# Side-chain swaps in a nanobody designed against a Runella DUF2442 protein

The target is a DUF2442 domain-containing protein from Runella, and the sequence used may be a single domain of it.

Target: MTQLQGYIGIQPTIKKIGFTSGGKMSVEFLDGRKIVTPLNRFPSIEKLSAQQRKAWQIIDGIMFSFVDCDEVYHISQLLGKDEFEK

Starting binder, a 119-residue nanobody (VHH): EVQLVESGGGVVQPGGSLRLSCAASGSGGIILSAAWYRQAPGKQRELVALILRNGATESADSVKGRFTISRVNAKDTVYLQMNSLRPEDTALYYCYMLFLIGGEQIDYWGQGTLVTVSS

Modelled complex:
Amino acid sequence: MTQLQGYIGIQPTIKKIGFTSGGKMSVEFLDGRKIVTPLNRFPSIEKLSAQQRKAWQIIDGIMFSFVDCDEVYHISQLLGKDEFEK
Amino acid sequence: EVQLVESGGGVVQPGGSLRLSCAASGSGGIILSAAWYRQAPGKQRELVALILRNGATESADSVKGRFTISRVNAKDTVYLQMNSLRPEDTALYYCYMLFLIGGEQIDYWGQGTLVTVSS
């Protein structure tokens, strides 16, 4: 029996952005995975108000930003590597 | 249904310039962000440049300093100014727009406009 395990060959695609009661950002993917990260490495997000954080946008499934944010973030920045971009 | 209509592609010599346009019709919504992608034969589609609602932009490293994305919200139109063109810029260029319509985010793609850079 041959079966691939894990997410090898599956493109992570963002479904929605949320924020936990502990002040962390959660990124949920269409495949059910969720990454929860503190914001200390994302100062342009960290400084957004609760209302501004609700205005997230998903760009082509692999990037995200907010209406009042000048930065665009790629999903690879959540993993700490540039491997998706090389 | 939203339609994206690209224009401005064509044949140009290396070092030349072109300006691509993409106009949206029928949306009833707001453009949150827009982008230009390109796909050369036998290659994967790649992001060229994007622009956010507030005007902030990002571009692929291969085109920085040469290509500039801009938008005119009143016309629901996005532009790509392409300067110092190189043969490797030859590709089918696609417009992408992310709309907010009725509280939902919905993206749309154009059919593409061909850019050929040849000596």
């Amino acid at each position: 029996m041959t079966q691939l395990q894990g997410y090898i060959g599956i493109q992570p695609t963002i479904k929605k952005i949320g924020f936990t009661s502990g002040g962390k950002m959660s990124v949920e993917f269409l495949d059910g995975r969720k990454i929860v990260t503190p914001l200390n490495r994302f100062p342009s997000i960290e400084k957004l108000s609760a209302q501004q954080r609700k205005a997230w946008q998903i760009i082509d499934g692999i990037m995200f930003s907010f209406v009042d944010c000048d930065e665009v973030y790629h999903i690879s920045q959540l993993l700490g590597k540039d491997e998706f971009e090389k | 249904e939203v339609q994206l209509v690209e224009s401005g592609g064509g044949v140009v010599q290396p070092g030349g310039s072109l300006r691509l346009s993409c106009a949206a019709s029928g949306s009833g919504g707001i453009i949150l962000s827009a982008a230009w992608y390109r796909q050369a034969p036998g290659k994967q589609r790649e992001l060229v440049a994007l622009i956010l609602r507030n005007g902030a932009t990002e571009s692929a490293d291969s085109v920085k300093g040469r290509f500039t994305i801009s938008r005119v919200n009143a016309k629901d139109t996005v532009y790509l100014q392409m300067n110092s063109l190189r043969p490797e810029d030859t590709a089918l260029y696609y417009c992408y727009m992310l709309f907010l319509i009725g509280g939902e985010q919905i993206d749309y793609w154009g059919q593409g406009t061909l850019v050929t850079v040849s000596s």

Residues are numbered sequentially along each chain, not by an antibody scheme. The target's site combines strand residues W56, Q57, I58, I59, M63 and S65 with loop residues D60, G61 and V67 through V72, offering both hydrophobic and acidic side chains. The starting binder meets target D60 with framework residues Y37, R45 and W109 and with CDR3 residue Y96. Its CDR1 lies against target Q57 and I59, and its CDR2 against D70 and V72.

All structures and effects on binding are computed, not measured. Each mutant is built on the best design so far, and every swap is in the binder.

## Mutant 1: E58L

The E58L variant is predicted to keep about the same affinity. In CDR2, E58 has no steady contact with the target, whereas leucine packs against target F84. This hydrophobic pairing brings no evident benefit here, and the swap is not kept.

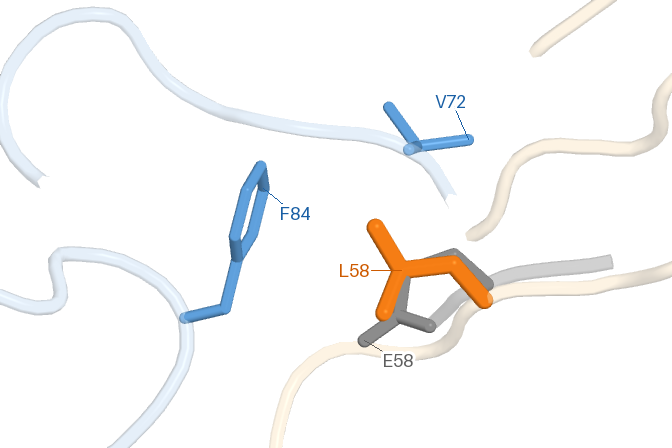
E58L near target V72 and F84, with the old side chain in gray, the new one in orange and target residues in blue. Dashes in these pictures mark polar contacts in a single prediction; the discussion ignores those that don't recur across predictions.

## Mutant 2: N54R, E58L, D107E

Set against the starting design, this variant is a weaker predicted binder. In CDR2, N54 hydrogen-bonds to target D70; R54 packs against D70 and bonds to it through its own backbone, without a salt bridge. L58 now meets target M63, and CDR3 position 107 stays out of steady contact.

The pose shifts. Binder R53 gains a salt bridge to target D68, G55 a backbone hydrogen bond to D70, and L32 contact with V67. However, binder Y37 leaves target D60 and S33 leaves I59, losses that may outweigh the gains.

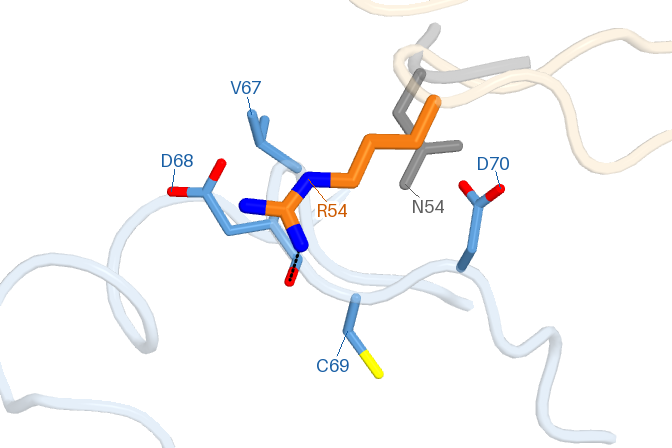
N54R with target V67, D68, C69 and D70.

## Mutant 3: R53I, E58L, D107E

Under these swaps, the modelled interface becomes stronger. None of the original side chains has a steady target contact. In CDR2, I53 now grazes target V67 and L58 rests on F84. In CDR3, the longer E107 hydrogen-bonds to the backbone of target D60, despite their like charges.

Binder L50 loses contact with target V72, and N54 its bond to D70. Since E58L alone changes little, the gain probably involves the other swaps, but neither is isolated. All three are carried forward in the new best design so far.

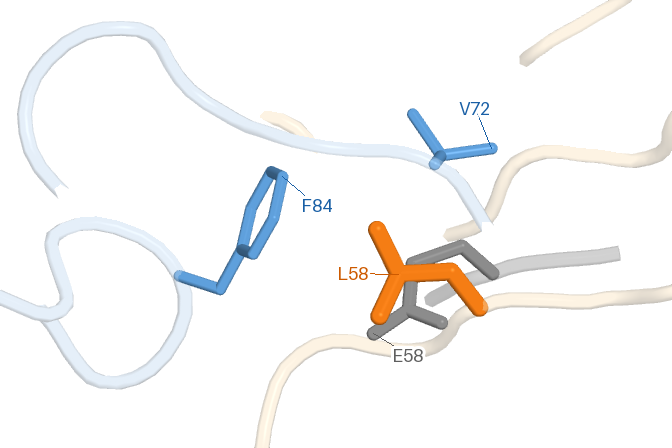
E58L with target V72 and F84.

## Mutant 4: L32Q, L50F, L58T

This variant loses much of its predicted affinity. Before the swaps, CDR1 residue L32 lies against target Q57, CDR2 residue L50 against I59 and M63, and L58 against F84. Afterwards, no placement of the binder is reliable. Two leucines turn polar and one grows bulkier, and any of these changes could disturb the packing.

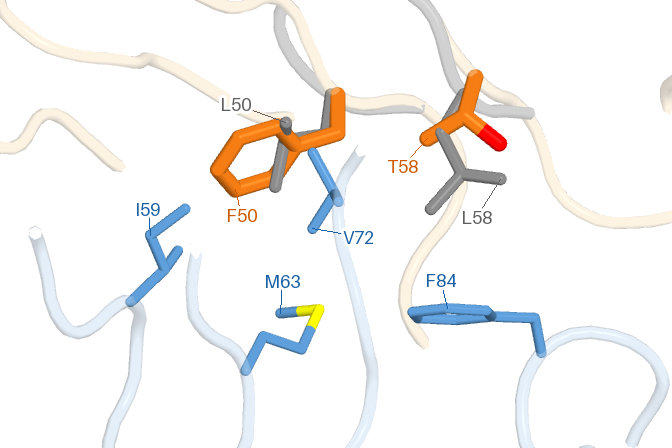
L50F and L58T laid onto the earlier design's pose, with target I59, M63, V72 and F84.

## Mutant 5: S33Y, N54M, Q105E

Compared with the best design so far, this variant is expected to bind far more weakly. Binder S33 in CDR1 normally hydrogen-bonds to target Q57, N54 to the backbone of C69, and Q105 in CDR3 to the backbone of W56 and I58. The mutant's position is uncertain. Tyrosine may crowd the serine's site, while methionine and glutamate both lack the amide that can donate hydrogen bonds to backbone carbonyls.

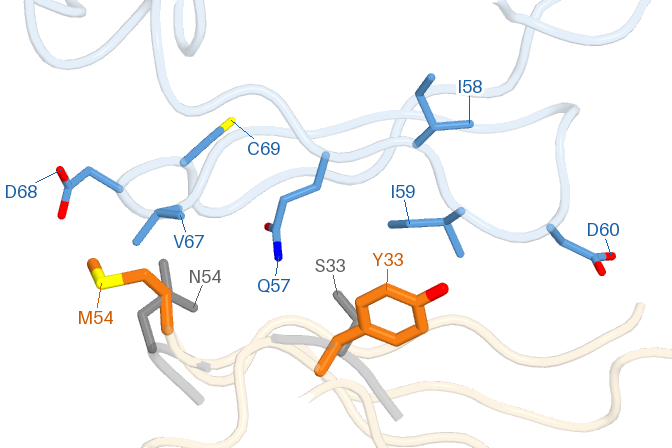
N54M and S33Y with target Q57 through D60 and V67 through C69.

## Mutant 6: L58E

Under L58E, the predicted interface becomes far weaker. Glutamate replaces the leucine that packs on target F84, and the complex can no longer be modelled with confidence. The opposite swap is neutral in mutant 1, so leucine's value appears to depend on the changes at 53 and 107. The contacts do not explain this dependence.

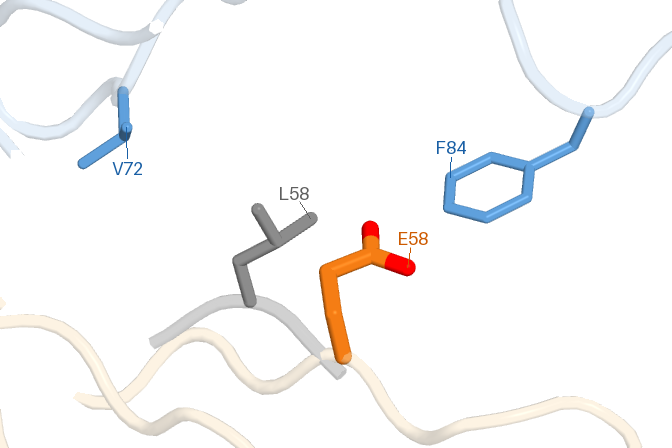
L58E with target V72 and F84.

## Mutant 7: E107G

The E107G variant suffers a large loss of predicted affinity. Glycine removes the side chain that bonds to the backbone of target D60, leaving no dependable binding arrangement. Relieving the like-charge pairing evidently does not compensate. The lost bond may be responsible, as may added flexibility in CDR3.

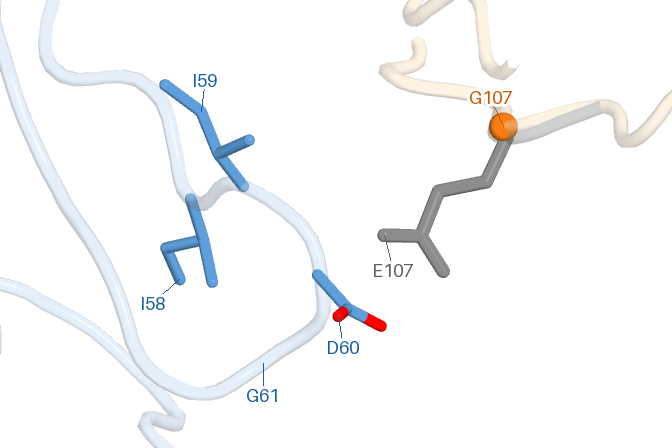
E107G laid onto the earlier design's pose, with target I58, I59, D60 and G61.

## Mutant 8: L32F, L50W, L58D

This variant is a far weaker predicted binder than the best design so far. Aromatic rings replace the leucines facing target Q57 and the I59/M63 patch, and an acid replaces the one on F84. Where the mutant would sit is unclear. Crowding is plausible, although by analogy with L58E the aspartate alone might suffice.

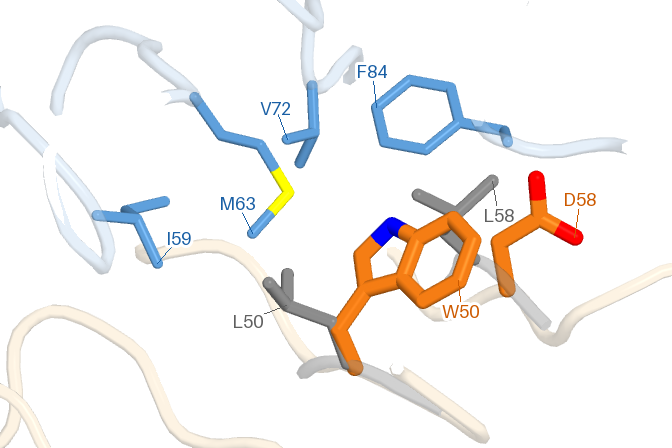
L50W and L58D laid onto the earlier design's pose, with target I59, M63, V72 and F84.

## Mutant 9: Y96N

With Y96N, the computed interface weakens sharply. Binder Y96 packs against target I59 and D60 and hydrogen-bonds to the D60 backbone. With asparagine, no trustworthy complex emerges. Although it can form hydrogen bonds, asparagine probably lacks the reach and broad surface needed here.

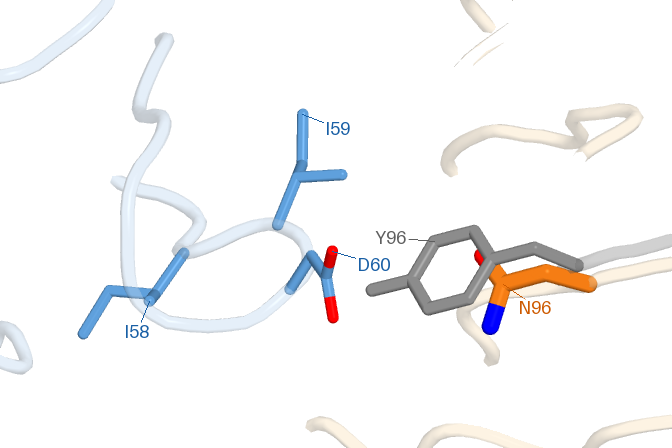
Y96N with target I58, I59 and D60.

## Mutant 10: L50F, N54V, E107N

Predicted affinity falls steeply in this variant. Phenylalanine adds bulk where L50 meets target I59 and M63, valine cannot reproduce N54's side-chain bond to the C69 backbone, and asparagine shortens the residue reaching D60. The binder has no well-defined placement, and the individual effects cannot be separated.

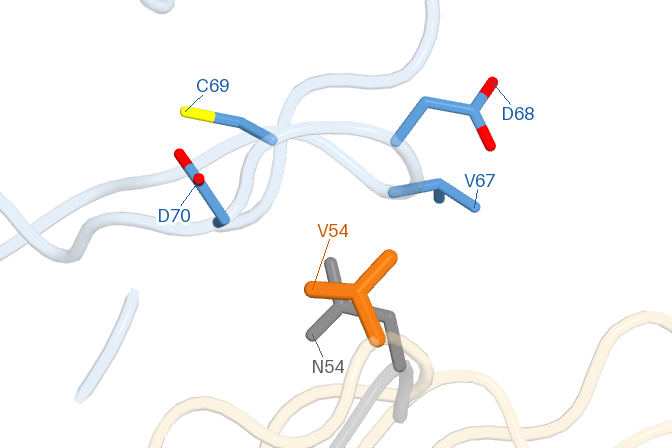
N54V with target V67, D68, C69 and D70.

## Mutant 11: L52N, Y96L, E107D

Against the best design so far, this variant is expected to be a much weaker binder. A polar residue replaces the CDR2 leucine on target V72, and both CDR3 residues bonded to the D60 backbone become shorter. The resulting geometry is unreliable. Positions 96 and 107 are each sensitive alone, so the loss need not come from L52N.

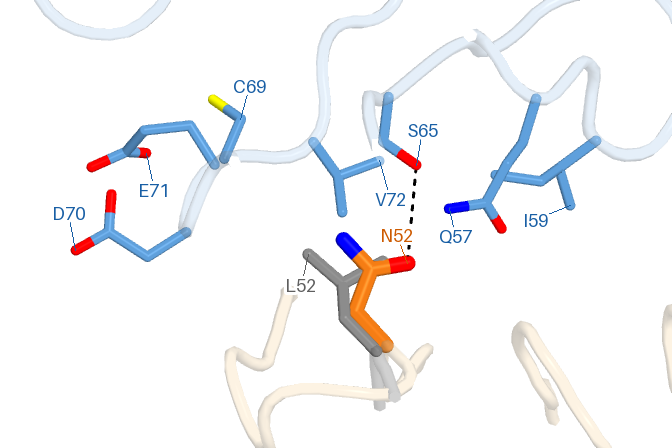
L52N with target Q57, I59, S65 and C69 through V72.

## Mutant 12: N54R

Under N54R, the predicted interface becomes stronger. Asparagine bonds to the backbone of target C69. Arginine instead packs against D68, hydrogen-bonds to its backbone and forms salt bridges with D68 and D70, a long cationic side chain complementing an acidic loop.

The same swap forms no salt bridge in mutant 2, where binder R53 pairs with target D68. Isoleucine at 53 may leave that partner free for R54. N54R is carried forward, making this the best design so far.

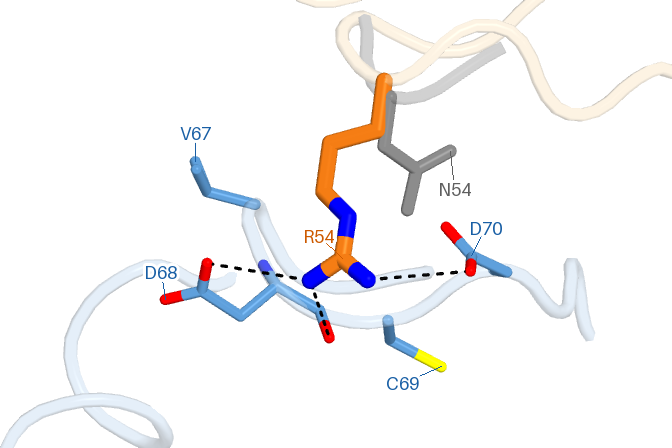
N54R with target V67, D68, C69 and D70.

## Mutant 13: L52V, L98R, E107M

This variant is predicted to lose a great deal of affinity. Binder L52 now normally spans target S65, D70 and V72, which valine may be too short to do. In CDR3, arginine adds bulk and charge where L98 brushes target Q57, I58 and I59, and methionine gives up E107's hydrogen bond. These explanations remain tentative because the mutant cannot be positioned reliably.

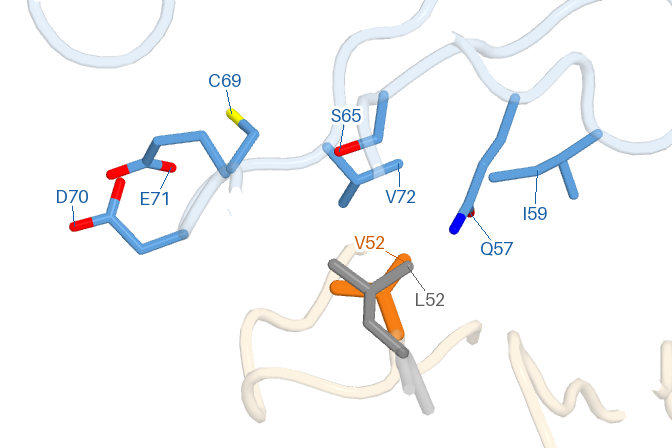
L52V with target Q57, I59, S65 and C69 through V72.

## Mutant 14: Y96H

The Y96H variant is a far weaker predicted binder than the best design so far. Histidine retains none of tyrosine's steady contacts with target I59 and D60, and the pose moves. Binder L58 picks up target M63, but L32 leaves Q57, S33 leaves I59 and Y37 loses its bond to D60. A smaller polar ring seems insufficient, which suggests that tyrosine also holds the surrounding interface in register.

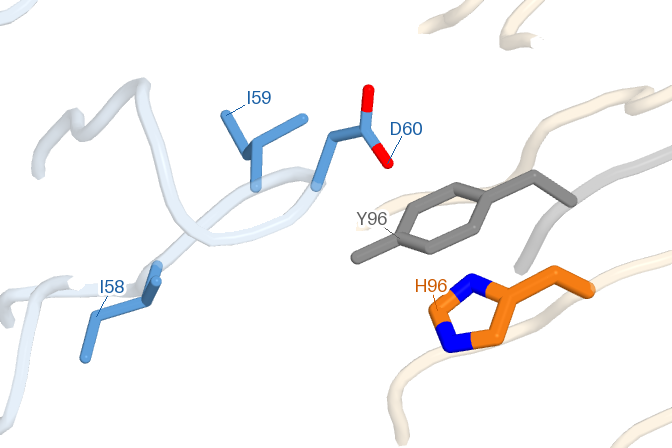
Y96H with target I58, I59 and D60.

## Mutant 15: L32I, L98S, E107T

Under these swaps, the modelled interface becomes weaker. I32 preserves the packing on target Q57 and adds a hydrogen bond to it through its own backbone, but S98 and T107 make no steady contact. Binder Q105 also loses its bond to target W56, W109 its contact with D60, and L50 its contact with M63. The shortened CDR3 side chains are the likelier cause, though neither is tested alone.

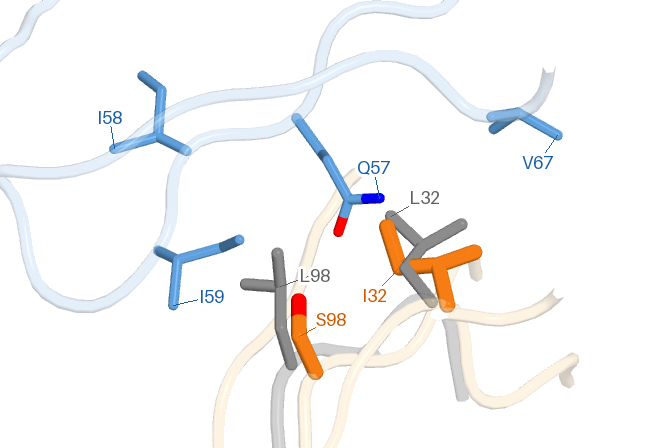
L32I and L98S with target Q57, I58, I59 and V67.

## Mutant 16: I53D, R54N, A56K

This variant loses predicted affinity. Like isoleucine, D53 packs on target V67, and it adds hydrogen bonds to Q57 and the D68 backbone. CDR2 residue K56 forms a salt bridge with target D70, where alanine only packs. N54 touches D68 and bonds to the C69 backbone again, but arginine's salt bridges are gone.

Binder L50 trades target M63 for V72, L52 leaves D70, and E107 loses its bond to D60. The new polar contacts apparently do not repay these losses.

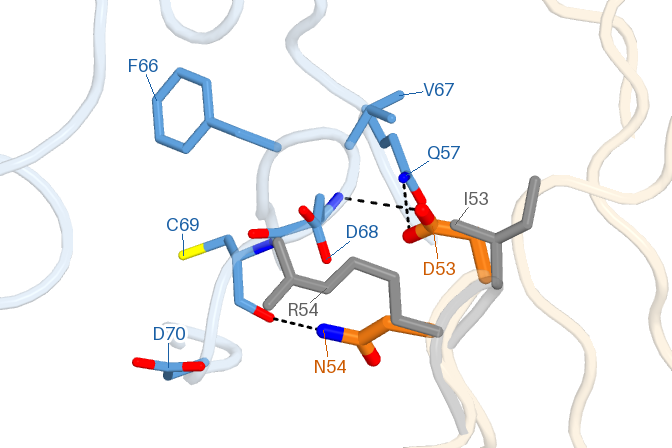
R54N and I53D with target Q57 and F66 through D70.

## Mutant 17: L32T, R54S, Y96V

Relative to the best design so far, this variant is expected to bind far more weakly. T32 exchanges packing on target Q57 for a hydrogen bond and touches V67. S54 merely packs on D70, without arginine's salt bridges, and V96 has none of tyrosine's steady contacts. Binder R45 also loses its salt bridge to target D60, S33 its contact with I59, and L50 its contact with M63. Earlier single swaps suggest that both 54 and 96 contribute.

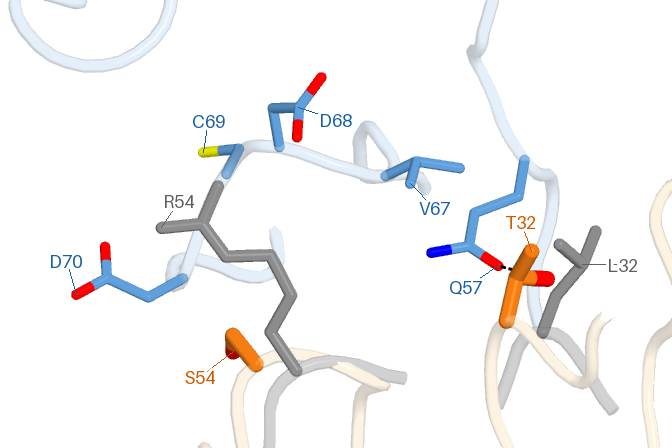
R54S and L32T with target Q57 and V67 through D70.

## The final design

The best design overall is mutant 12, which carries R53I, N54R, E58L and D107E. It is predicted to bind far better than the starting nanobody, with a confidently modelled interface.

Final sequence: EVQLVESGGGVVQPGGSLRLSCAASGSGGIILSAAWYRQAPGKQRELVALILIRGATLSADSVKGRFTISRVNAKDTVYLQMNSLRPEDTALYYCYMLFLIGGEQIEYWGQGTLVTVSS

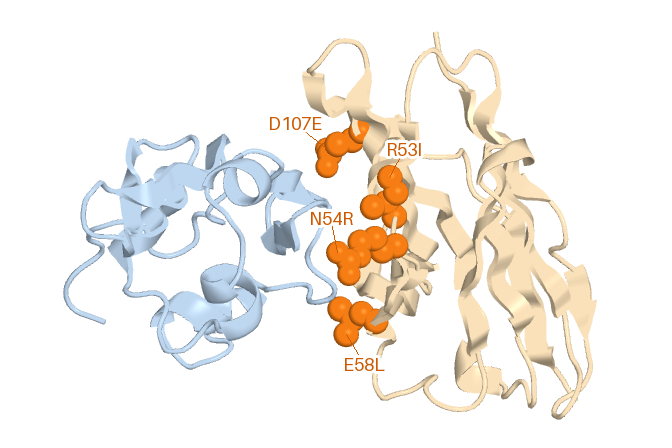
The final complex, with the target in pale blue, the binder in pale orange and side chains that differ from the start as orange spheres.

## What the target wants from a binder

The predictions favor a binder that surrounds target D60. Tyrosine at 96 is the clearest requirement, combining packing on I59 with a bond to the D60 backbone. Glutamate at 107 is preferred to glycine despite its charge. Framework residues Y37, R45 and W109 complete this cluster but are never varied.

At the target's acidic D68/D70 loop, the predictions favor arginine at binder position 54, provided it can form its salt bridges, as it does beside I53. They also favor leucine at 58, against target F84, once I53 and E107 are present.

Evidence elsewhere comes only from combined swaps. It supports keeping medium-sized aliphatic residues at binder positions 32, 50, 52 and 98, along with S33 and Q105 for hydrogen bonds to the target's W56–I58 strand.

The changes to avoid, on these predictions, are smaller residues at 96 or 107, an acid at 58 in the improved design and, less certainly, bulky aromatics at 32, 33 or 50. New polar contacts around CDR2 do not appear to pay when they come with a loosened hold on target D60.